A 75-residue minibinder on 4-hydroxy-tetrahydrodipicolinate synthase: side-chain replacements and their predicted effects

The surface covered by the binder is a patch of loops and helix ends on a gammaproteobacterial 4-hydroxy-tetrahydrodipicolinate synthase, an enzyme of bacterial lysine biosynthesis. It mixes greasy ground, much of it proline, with histidines, an arginine and exposed backbone. Both the structures and the outcomes reported here are computed, not measured: each replacement is judged from a predicted model of the complex and how well its interface scores.

The target sequence is: MFHGSIVALVTPMQESGSIDYASLRKLVDWHIAQGTDGIVVMGTTGEASTLTSEEHVNVIKTVVEQANQNTHRHVPIIAGTGTQSTQNTIEKTQLAMKAGVNACLLVTPYYNCPTQDGLYKHFSVIANKVPIPIILYNVPKRTGCDLLAETVVKLSSIPNIVGIKEGQVERVKNILKLCGKNFDVYSGDDNTALDIMQRGGKGVISVAANLVPQSMHHFCELAKKADWEAASKIDKQLRPLYQGLFIETNPIPVKWLAAQRGIISSSTLRLPLTPLSVAHQADLKPVINLVKTLS

The starting binder is: SWFEWPDRQAAQVAIRVEALGDPDMTRKFADWQADYQAAIDSGEMSPPAVYRVFMNRLWALDDELNERFAEQERQ

The predicted pose of the binder on its target:
């Protein structure tokens, strides 16, 4: 369904911590102009976990409204609506559908660690109640639970479960073989994007695309052409950026780098996330130079 | 309803088809609309099955619109 460089969009904030909606609209226009293939709004990188329900809906509406103003190039908008509660996920997903998103990204329930049968029933109920395209999101390091390939195969038979954001490279070929041609895999990490796309993945939900959207789009275009030599060269150039983006927890480094580049006006985050440490700012100076040379 | 979201997406695609003004894309979208309505009216496919088939076709048209607009701008 979707393909290419899909940005995990940051949420710009004013120094007060309030959402900077004017900068958010500019980010949408900038990504469309830079060739970004899709936008995930209100994911982890968007700080969805620290926004109120009202703010969550307003960010989604703003991004959808801005993207829809462009008649000549439609960029799909994907809203992060997953929570640890089946009922809360239904409600958030319904609100995102009403706001006009093209799909929703549903992280597995976190903290409560359901069984595989619990995961199957959770996603099945949501998909049936809210008939919008759903991308599953498996990230055991953040959730404490692991959506196994066997459960993904069962879920893939549901008409509006259309893909998975997955970081585990070794699962990609088996998932694609068993789920068939109407179910896509997206790299959940920048540093696995080449390997996942070589195995038949359709793109990447990228943190790095907040800083180098043209380079990430070009990388994905080369991968679609199976020009693996050229794609590997871009991947090598971007490795220091990929590593630097996780010197502290995401999205602390990416917001700092985006502010340093003037892409957003402030690196402000909401508690419990704190500003990038002075020591890590110094460590990221070579990454600033890399980002300035690329776009 | 399984058709609420596809109907809203089709309305957005219709706006872009009109703005492009390309007879080939106008015909392709009209064919999609006719086939979609015929599938609903026949009742031979369940609503979820209609959703899966026609959602995938609609998205392929939306991607093609992006390419056609880019081509038109280069001319």
């Amino acid at each position: 369904m979707f393909h290419g460089s899909i940005v995990a969009l940051v949420t710009p904030m004013q120094e007060s911590g309030s959402i900077d909606y004017a900068s958010l609209r500019k980010l949408v226009d900038w990504h469309i102009a830079q060739g970004t293939d899709g936008i995930v709004v209100m994911g982890t990188t968007g700080e969805a976990s620290t926004l109120t329900s009202e703010e969550h809906v307003n960010v989604i509406k703003t991004v959808v409204e801005q993207a829809n103003q462009n008649t000549h190039r439609h960029v799909p908008i994907i809203a992060g609506t997953g929570t640890q509660s089946t009922q809360n996920t239904i409600e958030k997903t319904q609100l995102a559908m009403k706001a006009g998103v093209n799909a929703c990204l549903l992280v597995t329930p976190y903290y409560n660690c359901p069984t595989q049968d619990g995961l199957y029933k959770h996603f099945s109920v949501i998909a049936n109640k809210v008939p919008i395209p759903i991308i599953l999101y498996n990230v055991p390091k953040r959730t404490g639970c692991d959506l196994l390939a066997e459960t993904v195969v069962k879920l893939s038979s549901i008409p509006n479960i259309v893909g998975i954001k997955e970081g585990q490279v070794e699962r990609v070929k088996n998932i694609l073989k068993l789920c068939g041609k109407n179910f896509d895999v997206y790299s959940g990490d920048d540093n696995t994007a080449l390997d996942i796309m070589q195995r038949g993945g359709k793109g990447v939900i990228s943190v790095a695309a907040n800083l180098v959207p043209q380079s990430m789009h070009h990388f994905c275009e080369l991968a679609k052409k199976a020009d693996w030599e050229a794609a590997s060269k871009i991947d090598k150039q971007l490795r220091p950026l990929y590593q630097g983006l996780f010197i502290e927890t995401n999205p602390i480094p990416v917001k700092w780098l985006a502010a340093q580049r003037g892409i957003i006006s402030s690196s402000t985050l909401r508690l419990p996330l704190t500003p990038l440490s002075v020591a890590h700012q110094a460590d990221l100076k070579p990454v600033i130079n890399l980002v300035k040379t690329l776009s | 309803s399984w058709f609420e979201w596809p109907d809203r997406q089709a309305a957005q695609v219709a706006i872009r088809v009109e703005a492009l003004g390309d007879p080939d894309m106008t015909r392709k979208f009209a064919d999609w609309q006719a086939d979609y309505q015929a599938a609903i009216d026949s009742g031979e496919m369940s609503p979820p099955a209609v959703y899966r088939v026609f959602m995938n076709r609609l998205w392929a048209l939306d991607d093609e619109l992006n390419e056609r607009f880019a081509e038109q701008e280069r001319q």

Two binder helices, helix 1 and helix 3, supply nearly all the contacts. In the middle, binder W5 sits against target M97, N102, I132 and P133, and binder W59 covers M1, F2, H74, P76 and N102. At one edge, binder Y51 and R52 meet the target's P131 and the S156 to N160 stretch. At the other, binder R16, N66, F69 and E73 meet the target loop from T71 to H74. The starting binder is the first reference; a replacement is carried forward only when the design holding it scores above the reference.

The first round combines R16L, R52Q and N66D. Computed binding goes down by a wide margin, and the reference stays. In the reference, R16 hydrogen-bonds to the backbone of target T71, R52 does the same at S156 and I158, and N66 bonds to the backbone of H74 while lying against R73. L16 keeps only contact with H74, Q52 only contact with P159, and D66 has no steady partner. A likely reason is the loss of polar side chains suited to exposed backbone, though the round cannot say which loss matters most.

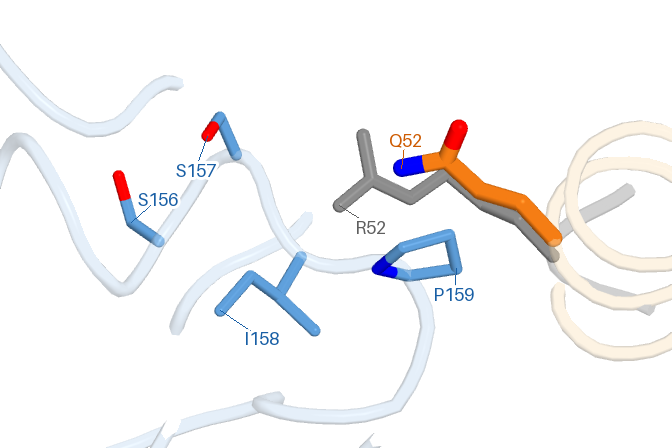
Close-up of R52Q, with the old side chain in gray, the new one in orange and target residues S156, S157, I158 and P159 in blue. These views use one predicted model apiece and draw its polar contacts as dashes; only those that persist from model to model count as bonds in the text.

The second round brings R8K, R16G and F69V together, and the design scores far below the reference, which is kept. K8 still finds backbone to bond, moving from target M97 to K98. G16 has no side chain and loses T71 and H74, while V69 keeps only a faint touch on H72 where F69 had covered T71 and H72. The lost bulk at 16 and 69 probably hurts more than the change at 8, but the three are not separated.

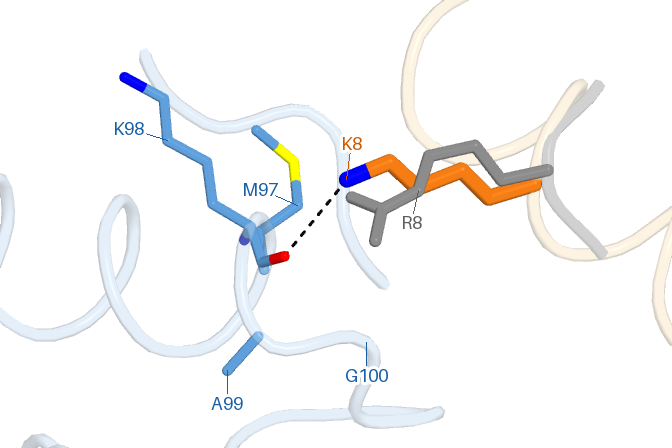
Close-up of R8K, with target residues M97, K98, A99 and G100.

R52W is tested alone, and its predicted binding falls far below that of the reference, so it is dropped. Arginine at this helix 3 position bonds to the backbone of target S156 and I158 and rests on P159. Tryptophan keeps P159 and adds N160, but both hydrogen bonds go, and binder W2 and P48 lose contacts nearby. The inference is that extra aromatic surface does not repay the lost polar contacts.

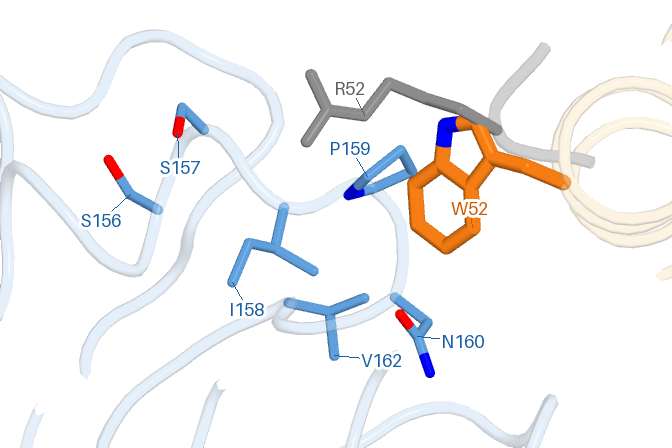
Close-up of R52W, with target residues S156, S157, I158, P159, N160 and V162.

Next come Q12K, N66T and F69Y. This design also scores far below the reference and is set aside. K12 gains a hydrogen bond to the backbone of target G100, where Q12 had only grazed N68. Meanwhile T66 loses R73 and the bond to the H74 backbone, and Y69 keeps H72 but not T71. Threonine is shorter than asparagine and lacks its amide, which may explain the loss at 66; the new bond at 12 is evidently not enough to compensate.

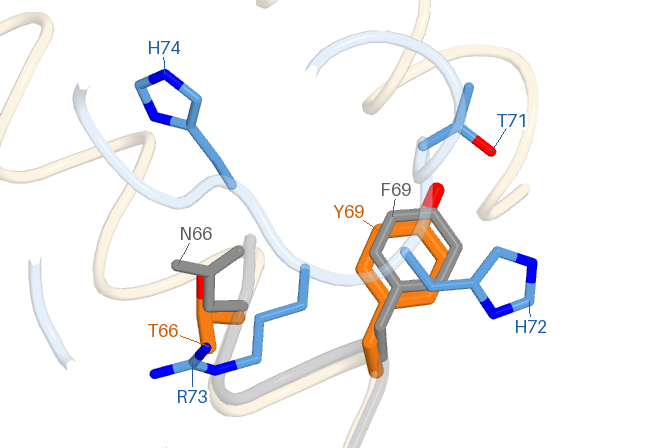
Close-up of N66T and F69Y, with target residues T71, H72, R73 and H74.

P6I, near the start of helix 1, is a single replacement. Computed binding goes up, and the design with I6 becomes the new reference. Neither proline nor isoleucine has a steady target contact here. The one recorded gain is elsewhere, where binder M55 now reaches target V162. The contacts therefore do not explain the improvement; an effect within the binder itself is possible but not shown.

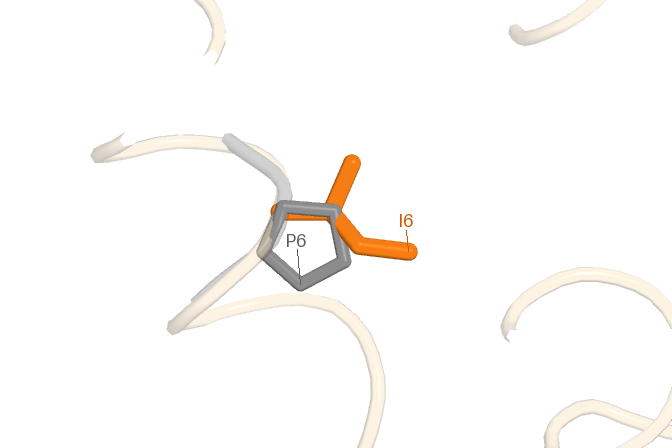
Close-up of P6I, where no target residue is close enough to be drawn.

With I6 in place, the next round applies M55R, E64D and E73D, all on helix 3. The result is level with the reference, which is retained. M55 lies against target M1, P133 and V162; R55 gives these up for a hydrogen bond to the backbone of P159. Binder R52, one turn away, loses its bonds to S156 and I158. D73 keeps the bond to H72 and also rests against it, and position 64 faces no target residue in either form. Greasy contact and polar contact seem to trade roughly evenly here.

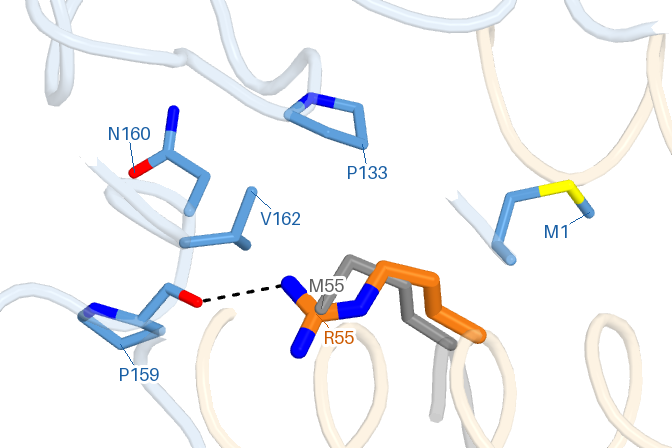
Close-up of M55R, with target residues M1, P133, P159, N160 and V162.

Q9K, R16D and F69Y are then combined, and the design scores far below the reference, which does not change. The model gives no trustworthy placement for this variant, so its new contacts cannot be described. What is at stake is clear from the reference: Q9 bonds to target N102, R16 bonds to the T71 backbone and covers T71 and H74, and F69 lies against H72. R16D swaps a long positive side chain for a short negative one, a plausible source of trouble, but the other two replacements may share the blame.

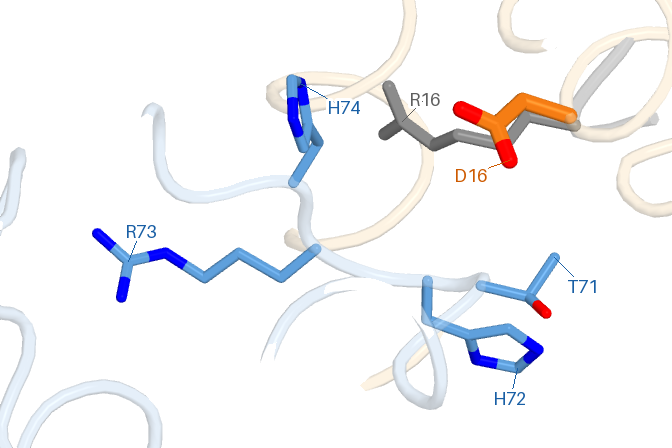
Close-up of R16D, the variant laid onto the earlier design's pose, with target residues T71, H72, R73 and H74.

F69H tests the position near the end of helix 3 on its own. It scores below the reference, a plain drop, and phenylalanine stays. Both side chains rest against target H72, so the local contact list hardly differs. Histidine is smaller and more polar than phenylalanine, which may make it a weaker cover. Contacts also vanish far from the replacement, at binder E4 and M55, and the local chemistry does not account for those.

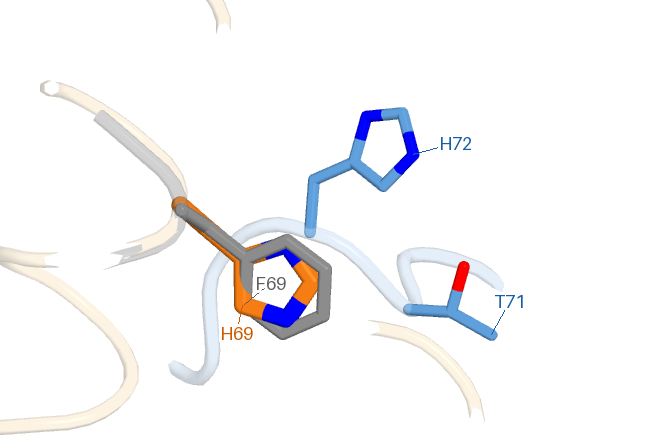
Close-up of F69H, with target residues T71 and H72.

E73D is now tried without companions, and computed binding holds steady; the reference remains as it is. Glutamate at this late helix 3 position hydrogen-bonds to target H72. Aspartate keeps that bond and adds direct contact with the same histidine. Both carry the acid that suits a histidine partner, and the shorter side chain evidently still reaches.

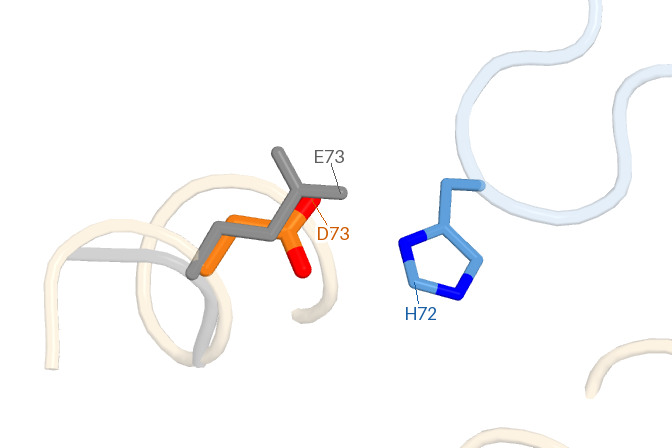
Close-up of E73D, with target residue H72.

Y51F, also alone, leaves the predicted binding about where it was, and the reference is again unchanged. Y51 bonds to the backbone of target P131 and lies against P131, P159 and N160. F51 has no hydroxyl and so loses that bond, but it covers P131, I132, P133 and N160. A purely greasy ring suits this proline-rich ground, which may offset the missing hydrogen bond.

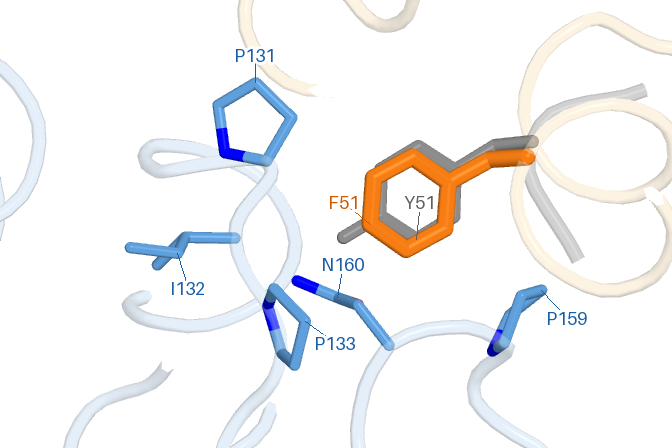
Close-up of Y51F, with target residues P131, I132, P133, P159 and N160.

R16M, R52I and N66D together put the design far below the reference, and none is kept. Again the variant has no reliable modelled placement, so only the reference contacts can be discussed. Two arginines that bond to target backbone, at T71 and at S156 and I158, become uncharged, greasy side chains, and N66, which bonds to the H74 backbone, becomes an acid. Losing polar reach at several places at once is a reasonable suspicion, with no way to divide it among the three.

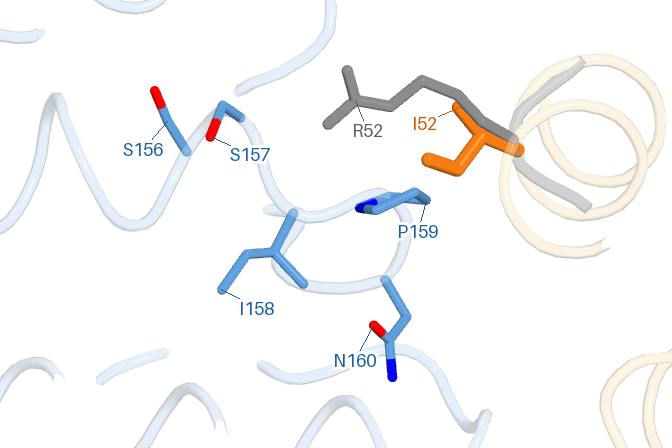
Close-up of R52I, the variant laid onto the earlier design's pose, with target residues S156, S157, I158, P159 and N160.

The following round joins P48V, R52A and D63S. It scores below the reference, by a plain rather than a large margin, and is not carried forward. V48 makes firmer contact with target P159 than P48 did. A52, however, loses the bonds to S156 and I158 and nearly all contact with P159, while S63 loses the hydrogen bond that D63 makes to H3. Alanine is simply too short to replace arginine's reach, though the loss at 63 may contribute as well.

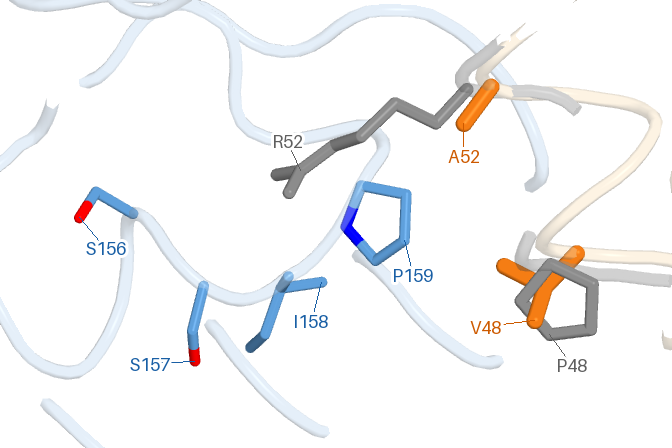
Close-up of P48V and R52A, with target residues S156, S157, I158 and P159.

R52V isolates the same helix 3 position. Computed binding goes down, again plainly, and arginine remains in the reference. Valine still rests against target P159 but cannot form the hydrogen bonds to the backbone of S156 and I158. Binder Y51 also loses its bond to P131, and R8 its bond to M97. As with tryptophan, keeping the greasy contact without the polar ones appears to be a poor exchange.

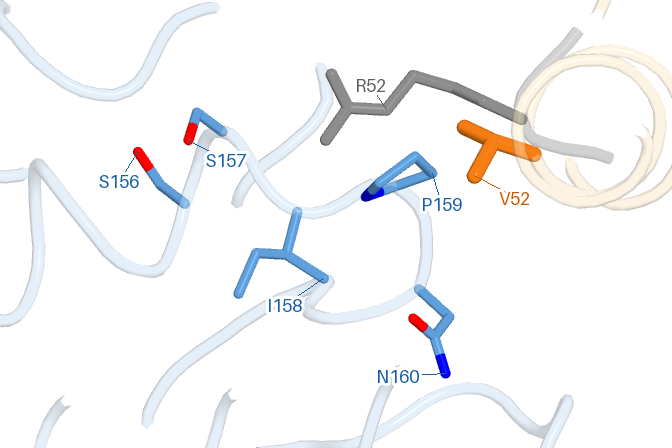
Close-up of R52V, with target residues S156, S157, I158, P159 and N160.

W5Y, W59F and D62E alter the middle of the interface together. The design scores below the reference, which stands. Y5 keeps target M97, I132 and P133 but loses M1, and its hydrogen bond moves from the backbone of V101 to that of N102. F59 loses H74, P76 and the bond to the M1 backbone. E62 still touches H74 but no longer bonds to it. Smaller rings cover less surface, a likely part of the cost, while the share due to D62E stays unknown.

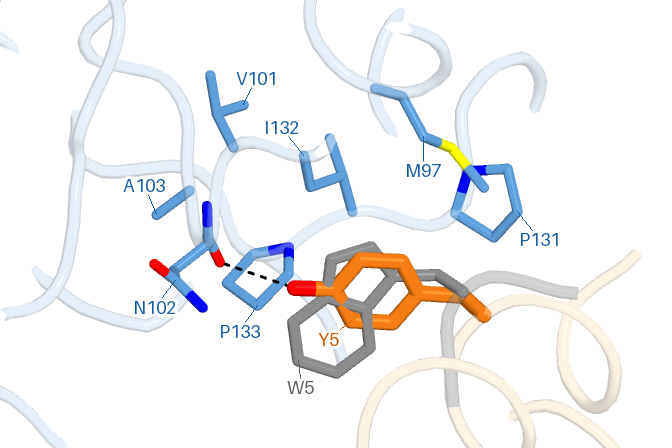
Close-up of W5Y, with target residues M97, V101, N102, A103, P131, I132 and P133.

A19Y, on helix 1, makes no real difference to the predicted binding, and the reference keeps its alanine. A19 only grazes target T71, whereas Y19 lies against both T71 and H72. The added aromatic contact looks favorable on paper, yet it brings no computed gain; extra contact at this edge is apparently not limiting.

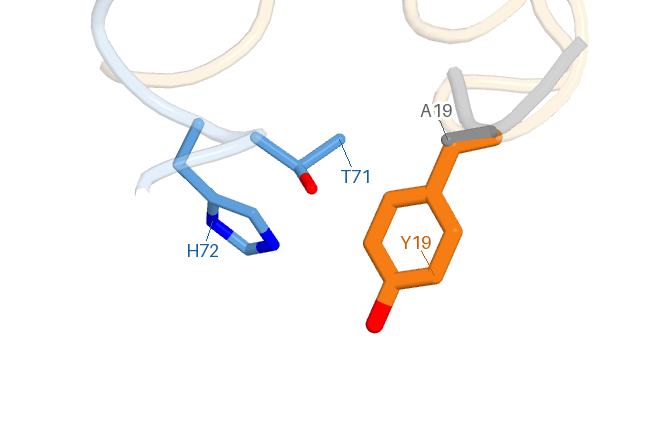
Close-up of A19Y, with target residues T71 and H72.

Y51F, M55R and E73D are then brought together on the design that carries I6. Computed binding goes up, and this design becomes the reference. F51 covers target P131, I132, P133 and N160; R55 bonds to the backbone of P159; D73 bonds to H72 and rests against it. R52 again gives up its bonds to S156 and I158 but stays on P159. Y51F and E73D are each neutral alone, and M55R is neutral alongside E64D and E73D, so the gain belongs to the combination. One possible reading is that the greasy ring at 51 and the charged side chain at 55 serve neighboring greasy and polar ground.

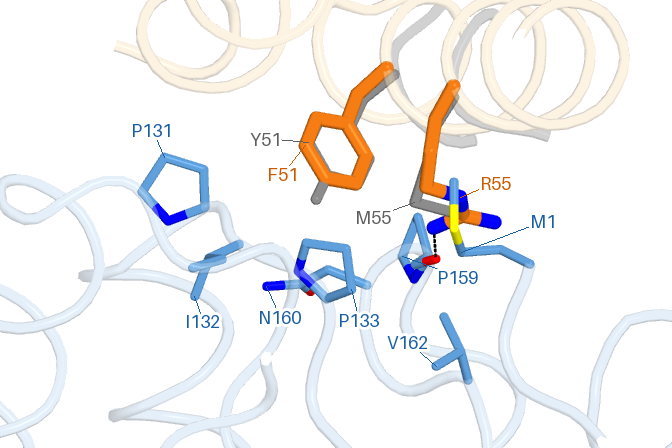
Close-up of Y51F and M55R, with target residues M1, P131, I132, P133, P159, N160 and V162.

This last design is the best overall. It differs from the starting binder by P6I, Y51F, M55R and E73D, and its predicted binding is far above the starting point, with a confidently modelled interface.

The final binder is: SWFEWIDRQAAQVAIRVEALGDPDMTRKFADWQADYQAAIDSGEMSPPAVFRVFRNRLWALDDELNERFAEQDRQ

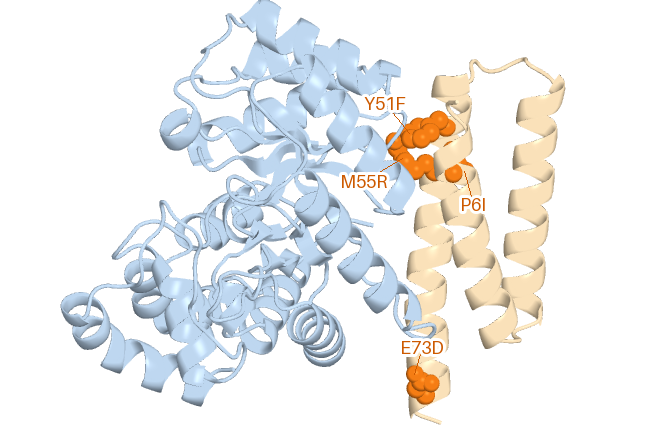
The whole final complex, with the target in pale blue, the binder in pale orange and the side chains that differ from the start as orange spheres.

For this target, the predictions favor a binder with a greasy center and polar edges. At the center, they favor large aromatics at binder positions 5 and 59, over target M97, I132 and P133 and over M1 and F2; the smaller rings were tried only together and with D62E, so this remains tentative. At position 51 either tyrosine or phenylalanine is tolerated over the prolines, with phenylalanine present in the best combination.

Arginine is favored at position 52. Tryptophan and valine each lower the computed binding when tried alone, and the designs with glutamine, alanine or isoleucine there also fall. Its bonds to S156 and I158 are not indispensable, however, since the best design lacks them while R55 bonds to the backbone of P159.

Along the T71 to H74 loop, the predictions favor keeping R16 and N66, whose side chains bond to target backbone. Every design that changes either one scores far lower, but always with other replacements present, so neither is proven essential. Phenylalanine is the best supported choice at position 69: histidine alone is worse, and valine and tyrosine appear only in losing combinations. A short acid at position 73 suits H72, with aspartate and glutamate equivalent when compared directly.

What to avoid, on this evidence, is trading a side chain that bonds to the target's backbone for one that only adds greasy contact, unless another polar contact forms nearby. Nor is a longer contact list a guarantee: Y19 adds contacts without a predicted gain, while I6 brings a gain without touching the target. Whether any of these designs binds in reality remains to be measured.